The target is a DUF306 domain-containing protein from an unclassified Pseudonocardia, and the sequence shown may cover just one domain of it.

Target sequence: MTTTPADLTGRWVPADGTAQGRAFAELADGGGWTGSDGCNRLRGTWSAGPGGAFAGTCGPTTRMACENVPIGRWFECAATAVVERDVLVLRDGAGTELARMVRGGAPGR

The binder is a miniprotein of 83 residues, with this starting sequence: GEPEYTKLFRKVLKEYIPDVKNVKAELEGDFLFVEFTYKGELYGAINSPDPNKVRSDLNLSDELKEKLKKIKIEVYKENGIIQ

This is the structural model for those sequences.
Amino acid sequence: MTTTPADLTGRWVPADGTAQGRAFAELADGGGWTGSDGCNRLRGTWSAGPGGAFAGTCGPTTRMACENVPIGRWFECAATAVVERDVLVLRDGAGTELARMVRGGAPGR
Amino acid sequence: GEPEYTKLFRKVLKEYIPDVKNVKAELEGDFLFVEFTYKGELYGAINSPDPNKVRSDLNLSDELKEKLKKIKIEVYKENGIIQ
Repeated sequence: MTTTPADLTGRWVPADGTAQGRAFAELADGGGWTGSDGCNRLRGTWSAGPGGAFAGTCGPTTRMACENVPIGRWFECAATAVVERDVLVLRDGAGTELARMVRGGAPGR
Repeated sequence: GEPEYTKLFRKVLKEYIPDVKNVKAELEGDFLFVEFTYKGELYGAINSPDPNKVRSDLNLSDELKEKLKKIKIEVYKENGIIQ
């Protein structure tokens, strides 16, 4: 089963529960994403291609200290993004796992 | 159109730090983010999940923090996050 761009859109949170659910990424159909590392607002672009190929950017951010989850770095370093059993797995170009994310609920509850 | 509360944050920030630029405020769920540029660097103004707390990576005066907190509380009340 090949991961498609439609499989990637929507809200993802770190699978390990870090940042008490305040860290997240929201991927939009148009190739933009927004989110938070726990206390800093994140934003950037994403694209996906054949074989799980993934490319992401992260724009300028504030650098306030908290239990920061480095979602921006994950997206910038990721070369593949594959969804397996509802888990998004990001890997770099060497195949090293960067992160696992799961679907998040609606914002603000 | 920008949210009305962005204008309030901008007004207060410029009152105390006239050289601030590019003030943006966004409410994402129950987390209000406020960012601004000062002397070419990006800073946060109130970024905390606690409705009664103001955090910034620029050293802000206590008076400025108190005014920012009042706006944050009003935004949270208007959006049903607190009473």

The site spans strands and loops of the target. The strands present Arg11, Phe24, Ser36, Arg41 and Arg43, while the loops supply Arg22, Gly38 to Asn40, Pro60 to Cys66, and the tail from Ala106 to Arg109. The starting binder meets this surface with its own strands and loops.

All structures and binding outcomes here are computed predictions, with nothing measured. Each trial mutates the parent, meaning the best design so far, and is compared with it.

Trial 1. What effect do histidine in place of Gly29 and phenylalanine in place of Asp57 have on the binder's predicted affinity for the target?

Result: Predicted affinity decreases sharply, and the parent stays. In the binder's loops, Gly29 grazes target Pro107 and Gly108, and Asp57 rests against target Met64. The variant cannot be placed reliably, so its contacts are unknown. Either ring may crowd the interface, but neither mutation can be blamed individually.

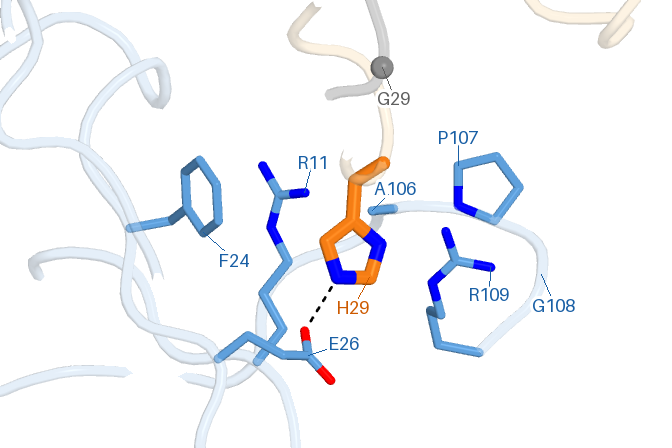
Histidine in place of Gly29 near target Phe24, Pro107 and Gly108, with the old side chain gray, the new one orange and target residues blue. Here and below, any dashes link polar atoms that lie close in one sampled model; a bond that most other predictions lack is treated as absent in the text.

Trial 2. How does predicted affinity change with arginine in place of Glu35?

Result: Predicted affinity falls steeply, and the mutation is dropped. Glu35, on the binder's second strand, forms a salt bridge with target Arg43 and lies against target Thr62. No dependable pose emerges for the variant, but arginine probably turns attraction to Arg43 into repulsion.

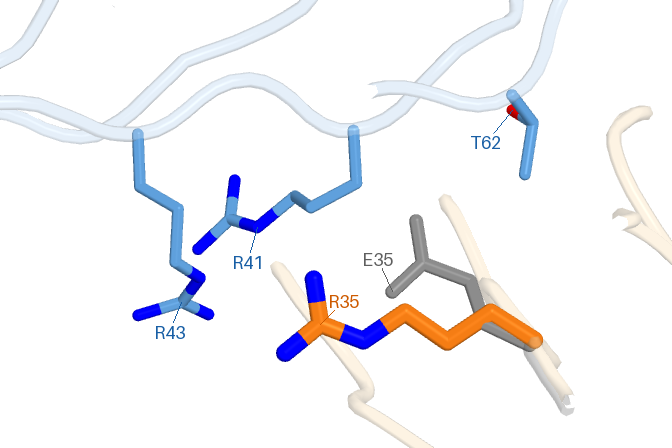
Arginine in place of Glu35, with target Arg41, Arg43 and Thr62.

Trial 3. Does lysine in place of Glu28 reduce predicted binding to the target?

Result: Yes, it reduces predicted binding, so the parent stands. Glu28, on the binder's first strand, pairs with target Arg41 and touches target Phe24. The variant's placement is uncertain, though a positive side chain seems a poor match for an arginine neighbor.

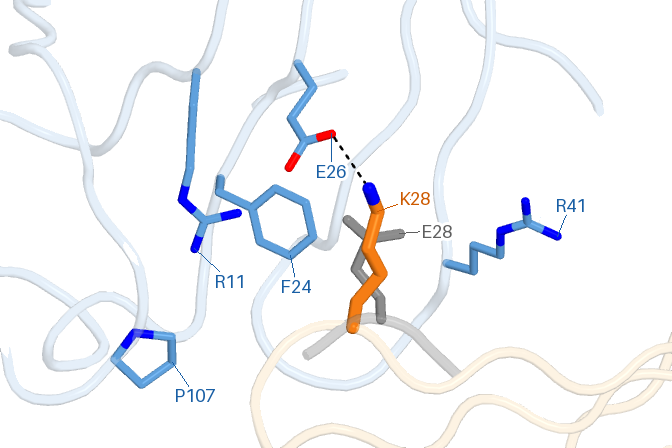
Lysine in place of Glu28, with target Arg11, Phe24 and Arg41.

Trial 4. In what direction, if any, would lysine in place of Arg55 move predicted binding?

Result: Predicted binding moves far downward, and arginine stays. From a binder loop, Arg55 leans on target Met64 and hydrogen-bonds to the backbone of target Ala65. The lysine variant has no trustworthy pose. Since the charge is unchanged, the loss may reflect arginine's longer reach or its flat, hydrogen-bonding guanidinium group.

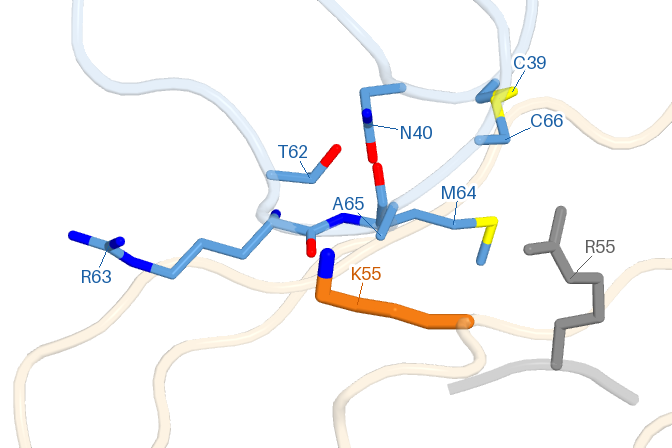
Lysine in place of Arg55, with target Cys39, Met64 and Ala65.

Trial 5. Does aspartate in place of Glu26 raise, lower or preserve predicted binding?

Result: It raises predicted binding, and the variant becomes the parent. This position on the binder's first strand makes a salt bridge to target Arg41 with either acid, so the contacts alone do not explain the gain. Aspartate is one methylene shorter and may hold the bridge with less flexibility to give up.

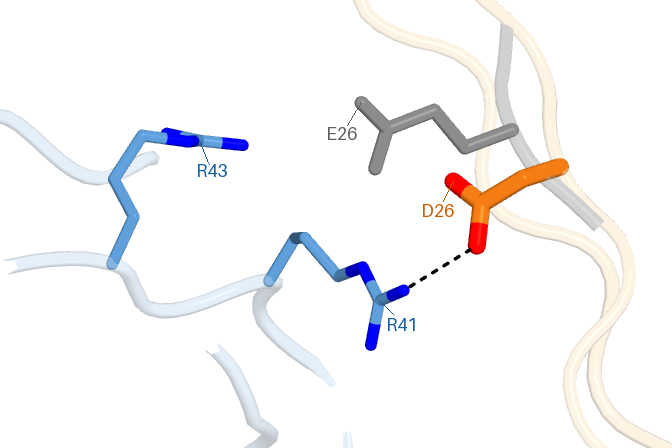
Aspartate in place of binder Glu26, with target Arg41 and Arg43.

Trial 6. What is the effect of aspartate in place of Glu28 on computed affinity?

Result: There is no discernible effect on computed affinity, and the parent is unchanged. In this parent, Glu28 forms salt bridges with target Arg11 and Arg41 and touches Phe24. Aspartate keeps Arg11 and Phe24 but loses Arg41, perhaps at little cost because binder Asp26 already pairs with it.

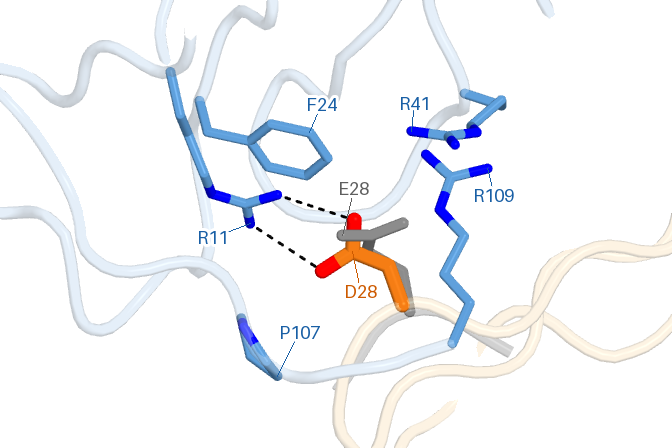
Aspartate in place of Glu28, with target Arg11, Phe24 and Arg41.

Trial 7. What change in predicted affinity results from alanine in place of Asp26?

Result: Predicted affinity falls a long way, so Asp26 is retained. Alanine removes the carboxylate that pairs with target Arg41, and the variant finds no reliable pose. Since both acids support that salt bridge, negative charge looks like the essential feature here.

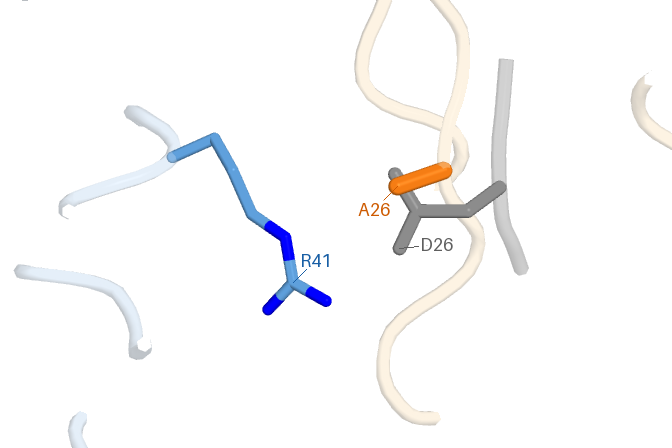
Alanine in place of Asp26 beside target Arg41, with the variant laid onto the parent's pose.

Trial 8. Do valine in place of Thr6 and aspartate in place of Glu28 together reduce modelled binding?

Result: No, they increase modelled binding, and both are carried forward. Binder position 6, in the first helix, has no lasting target contact before or after. Asp28 again keeps target Arg11 and Phe24 while releasing Arg41, and binder Lys24 now sits near the like-charged target Arg43.

These contacts do not explain the gain. Asp28 alone is neutral on the same parent, which points to Val6, by itself or in combination, possibly acting through the binder's fold.

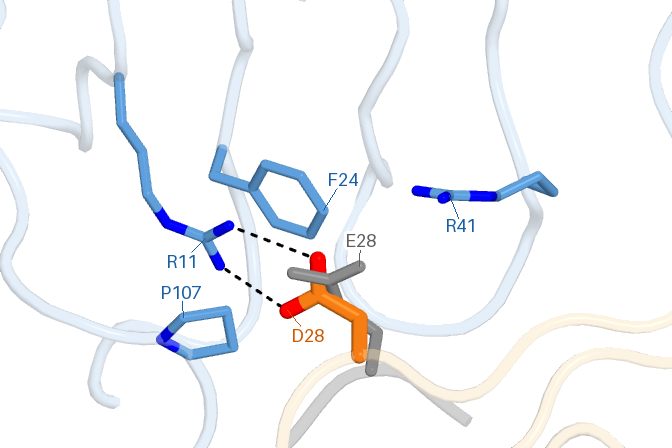
Aspartate in place of Glu28, with target Arg11, Phe24, Arg41 and Pro107.

Trial 9. Which way, if any, would glutamate in place of Leu42 and histidine in place of Asp57 move predicted binding?

Result: Predicted binding goes sharply downward, and neither is kept. Leu42, on the binder's third strand, nestles against target Pro60, Thr61 and Thr62. Binder Asp57 touches target Met64 and hydrogen-bonds to the backbone of Arg63. The variant's contacts cannot be established. Putting a charge into the leucine's packing site could be costly, as could losing the aspartate's bond, and the trial cannot separate them.

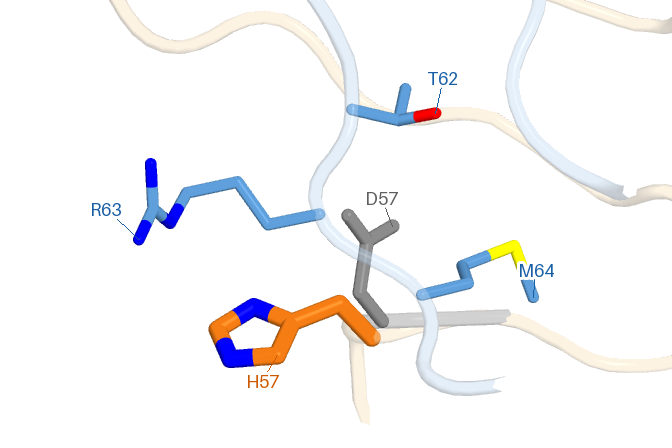
Histidine in place of Asp57 near target Thr62, Arg63 and Met64, with the variant laid onto the parent's pose.

Trial 10. Do glutamate in place of Asp28 and tyrosine in place of Phe33 raise, lower or preserve computed binding?

Result: They preserve computed binding, and the parent remains. Glu28 regains its salt bridge to target Arg41. Phe33, on the binder's second strand, lies against target Ser36, Asn40 and Arg41; tyrosine keeps these, reaches Cys39 and hydrogen-bonds to Ser36. The added polar contacts may only repay the cost of shedding water.

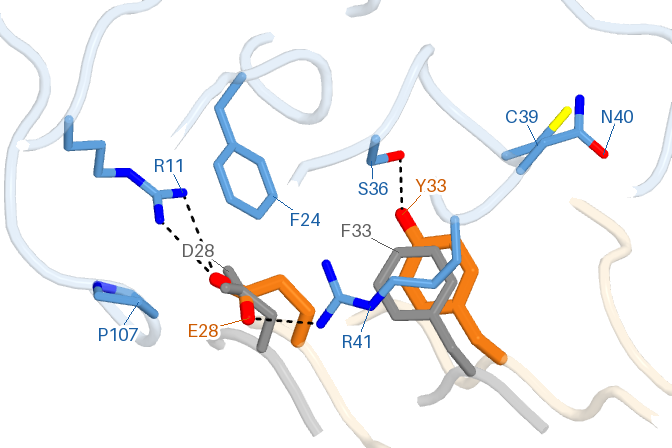
Tyrosine in place of Phe33 and glutamate in place of Asp28, with target Arg11, Ser36, Cys39 and Arg41.

Trial 11. How does methionine in place of Phe31 affect the binder's predicted affinity?

Result: Predicted affinity increases, and Met31 joins the parent. On the binder's second strand, Phe31 touches target Arg22 and Cys39, whereas methionine touches only Arg22. Meanwhile, binder Asn47 gains packing against target Cys39, and binder Glu35 against target Thr62. A flexible chain replacing a rigid ring may let the surfaces settle together.

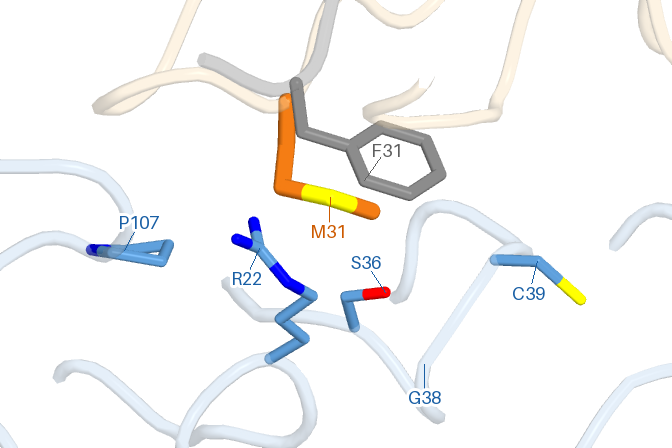
Methionine in place of Phe31, with target Arg22, Gly38 and Cys39.

Trial 12. What happens to predicted affinity with histidine in place of Tyr43?

Result: Predicted affinity holds steady, and Tyr43 stays. Either ring on the binder's third strand only brushes target Thr62, suggesting a peripheral position. Binder Glu35 loses its packing on Thr62, and binder Asp57 its hydrogen bond to the target's Arg63 backbone, with no evident cost.

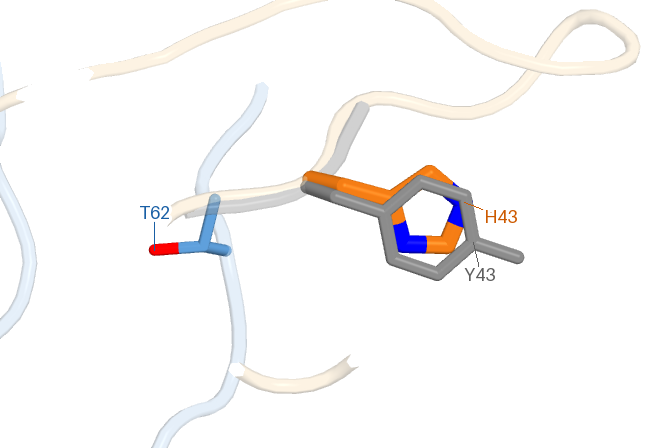
Histidine in place of Tyr43, with target Thr62.

Trial 13. Do tryptophan in place of Phe33 and aspartate in place of Glu35 reduce predicted binding?

Result: Yes, they reduce predicted binding greatly, and both are discarded. Tryptophan keeps target Ser36 and Arg41, trades Asn40 for Phe24, and hydrogen-bonds to the Cys39 backbone. Asp35 still pairs with target Arg43 but leaves Thr62.

Elsewhere, binder Asn47 stops packing against target Cys39, binder Asp57 loses its bond to target Arg63, and binder Lys24 moves away from target Arg43. The larger ring, the shorter acid or both may shift how the binder sits.

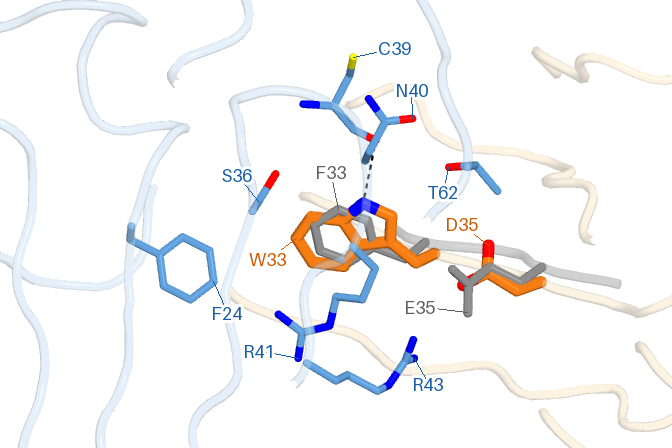
Tryptophan in place of Phe33 and aspartate in place of Glu35, with target Phe24, Cys39, Arg41, Arg43 and Thr62.

Trial 14. In what direction, if any, would aspartate in place of Asn47 move modelled binding?

Result: Modelled binding stays put, as does the parent. Asn47, in a binder loop, hydrogen-bonds to the backbone of target Cys39 and rests against Cys39 and Met64. Aspartate merely skims Cys39, and binder Arg55 also loses contact with Met64. These interactions appear dispensable here, unless the added negative charge compensates on this arginine-rich surface.

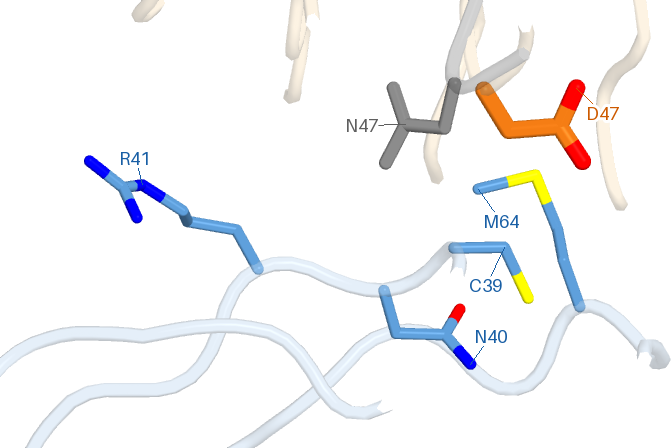
Aspartate in place of Asn47, with target Cys39, Asn40, Arg41 and Met64.

Trial 15. Does serine in place of Ile46 raise, lower or preserve predicted binding?

Result: It raises predicted binding, and the variant becomes the parent. Neither residue at this binder loop position keeps steady contact with the target. Binder Phe33 ceases to pack against target Asn40, and binder Asn47 against target Cys39, so the contacts leave the gain unexplained. A small polar residue may suit the loop's shape better.

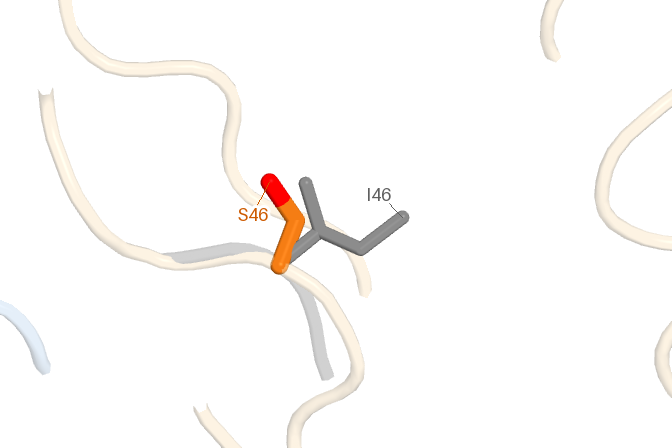
Serine in place of Ile46, with no target residue close enough to be drawn.

Trial 16. What effect does isoleucine in place of Ser56 have on computed affinity?

Result: Computed affinity decreases markedly, and Ser56 is kept. Both residues make only glancing contact with target Met64 from a binder loop. Binder Arg55 gains a hydrogen bond to the target's Ala65 backbone but leaves Cys39. Binder Asp30 loses its backbone hydrogen bond with target Pro107 and its packing against Gly108. The branched side chain may reshape the loop and tilt the binder away from the target's tail.

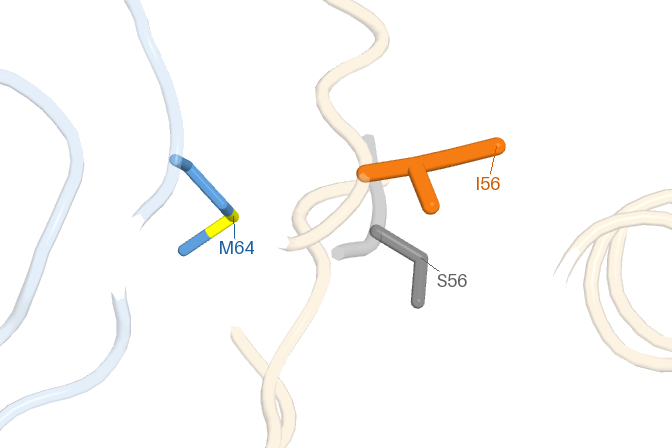
Isoleucine in place of Ser56, with target Met64.

Trial 17. How does predicted affinity change with serine in place of Arg55 and methionine in place of Ser56?

Result: Predicted affinity falls heavily, leaving the parent in place. Arg55 lies against target Cys39 and Met64, whereas Ser55 makes no lasting contact. Met56, like the serine before it, hardly reaches Met64. Binder Asp30 again lets go of target Pro107 and Gly108. Both positions are sensitive in earlier trials, so either mutation could be responsible.

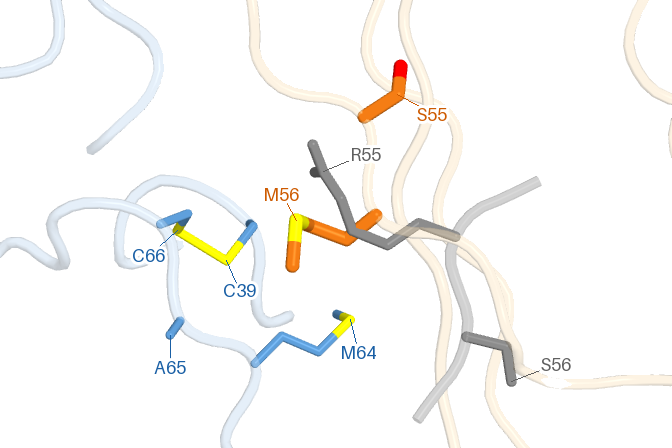
Serine in place of Arg55 and methionine in place of Ser56 near target Cys39, Met64 and Ala65, with the parent laid onto the new pose.

Trial 18. Does glutamate in place of Arg55 reduce predicted binding to the target?

Result: Yes, it reduces predicted binding severely, and it is not adopted. Glutamate loses arginine's contact with target Cys39 and only grazes Met64. Binder Asn47 parts from target Met64 and binder Asp30 from target Gly108, although binder Met31 gains contact with target Arg22. Since lysine also fares poorly, arginine's shape and hydrogen bonding probably matter beyond its charge.

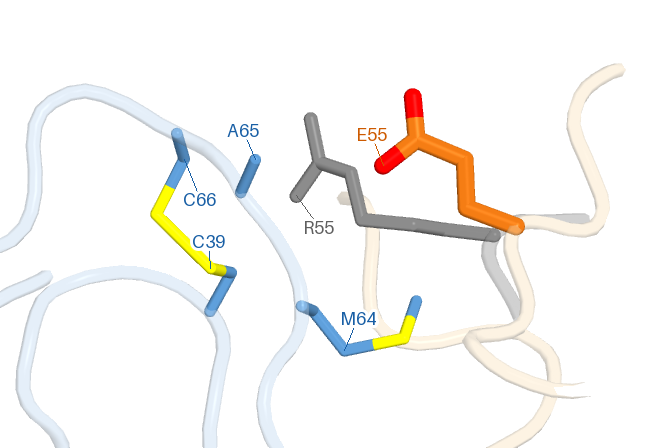
Glutamate in place of Arg55, with target Cys39, Met64, Ala65 and Cys66.

Which design is best overall?

It is the parent established in trial 15, predicted to bind far better than the starting design and modelled with a confident interface. It carries valine in place of Thr6, aspartate in place of both Glu26 and Glu28, methionine in place of Phe31, and serine in place of Ile46.

Final sequence: GEPEYVKLFRKVLKEYIPDVKNVKADLDGDMLFVEFTYKGELYGASNSPDPNKVRSDLNLSDELKEKLKKIKIEVYKENGIIQ

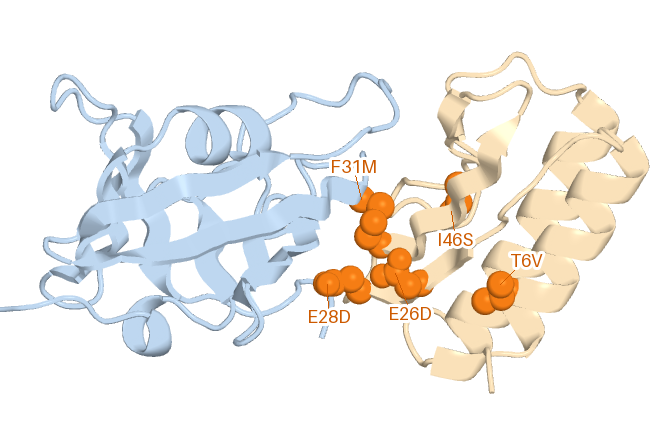
The whole final complex, with the target pale blue, the binder pale orange and the side chains that differ from the start as orange spheres.

What does this target want from a binder?

The predictions favor acids facing the target's arginines: binder Asp26 with Arg41, either acid at 28 with Arg11, and Glu35 with Arg43. Binder Asp30, never mutated here, pairs with target Arg22 and holds the target's tail.

For packing, they favor binder Arg55 against target Cys39 and Met64, and methionine over phenylalanine at binder position 31. They also support keeping binder Phe33 against target Ser36 and Arg41, where tyrosine seems tolerated, binder Leu42 against target Thr61 and Thr62, and binder Asp57 beside target Met64, though these positions are varied only in paired mutations. Away from direct contact, they favor Ser46 and, alongside Asp28, Val6.

On the binder, the predictions disfavor positive charge at 28 or 35, removing the acid at 26, replacing Arg55, and isoleucine at 56. They also disfavor the pairs His29 with Phe57, Glu42 with His57, Trp33 with Asp35, and Ser55 with Met56, without showing which member of each does the damage.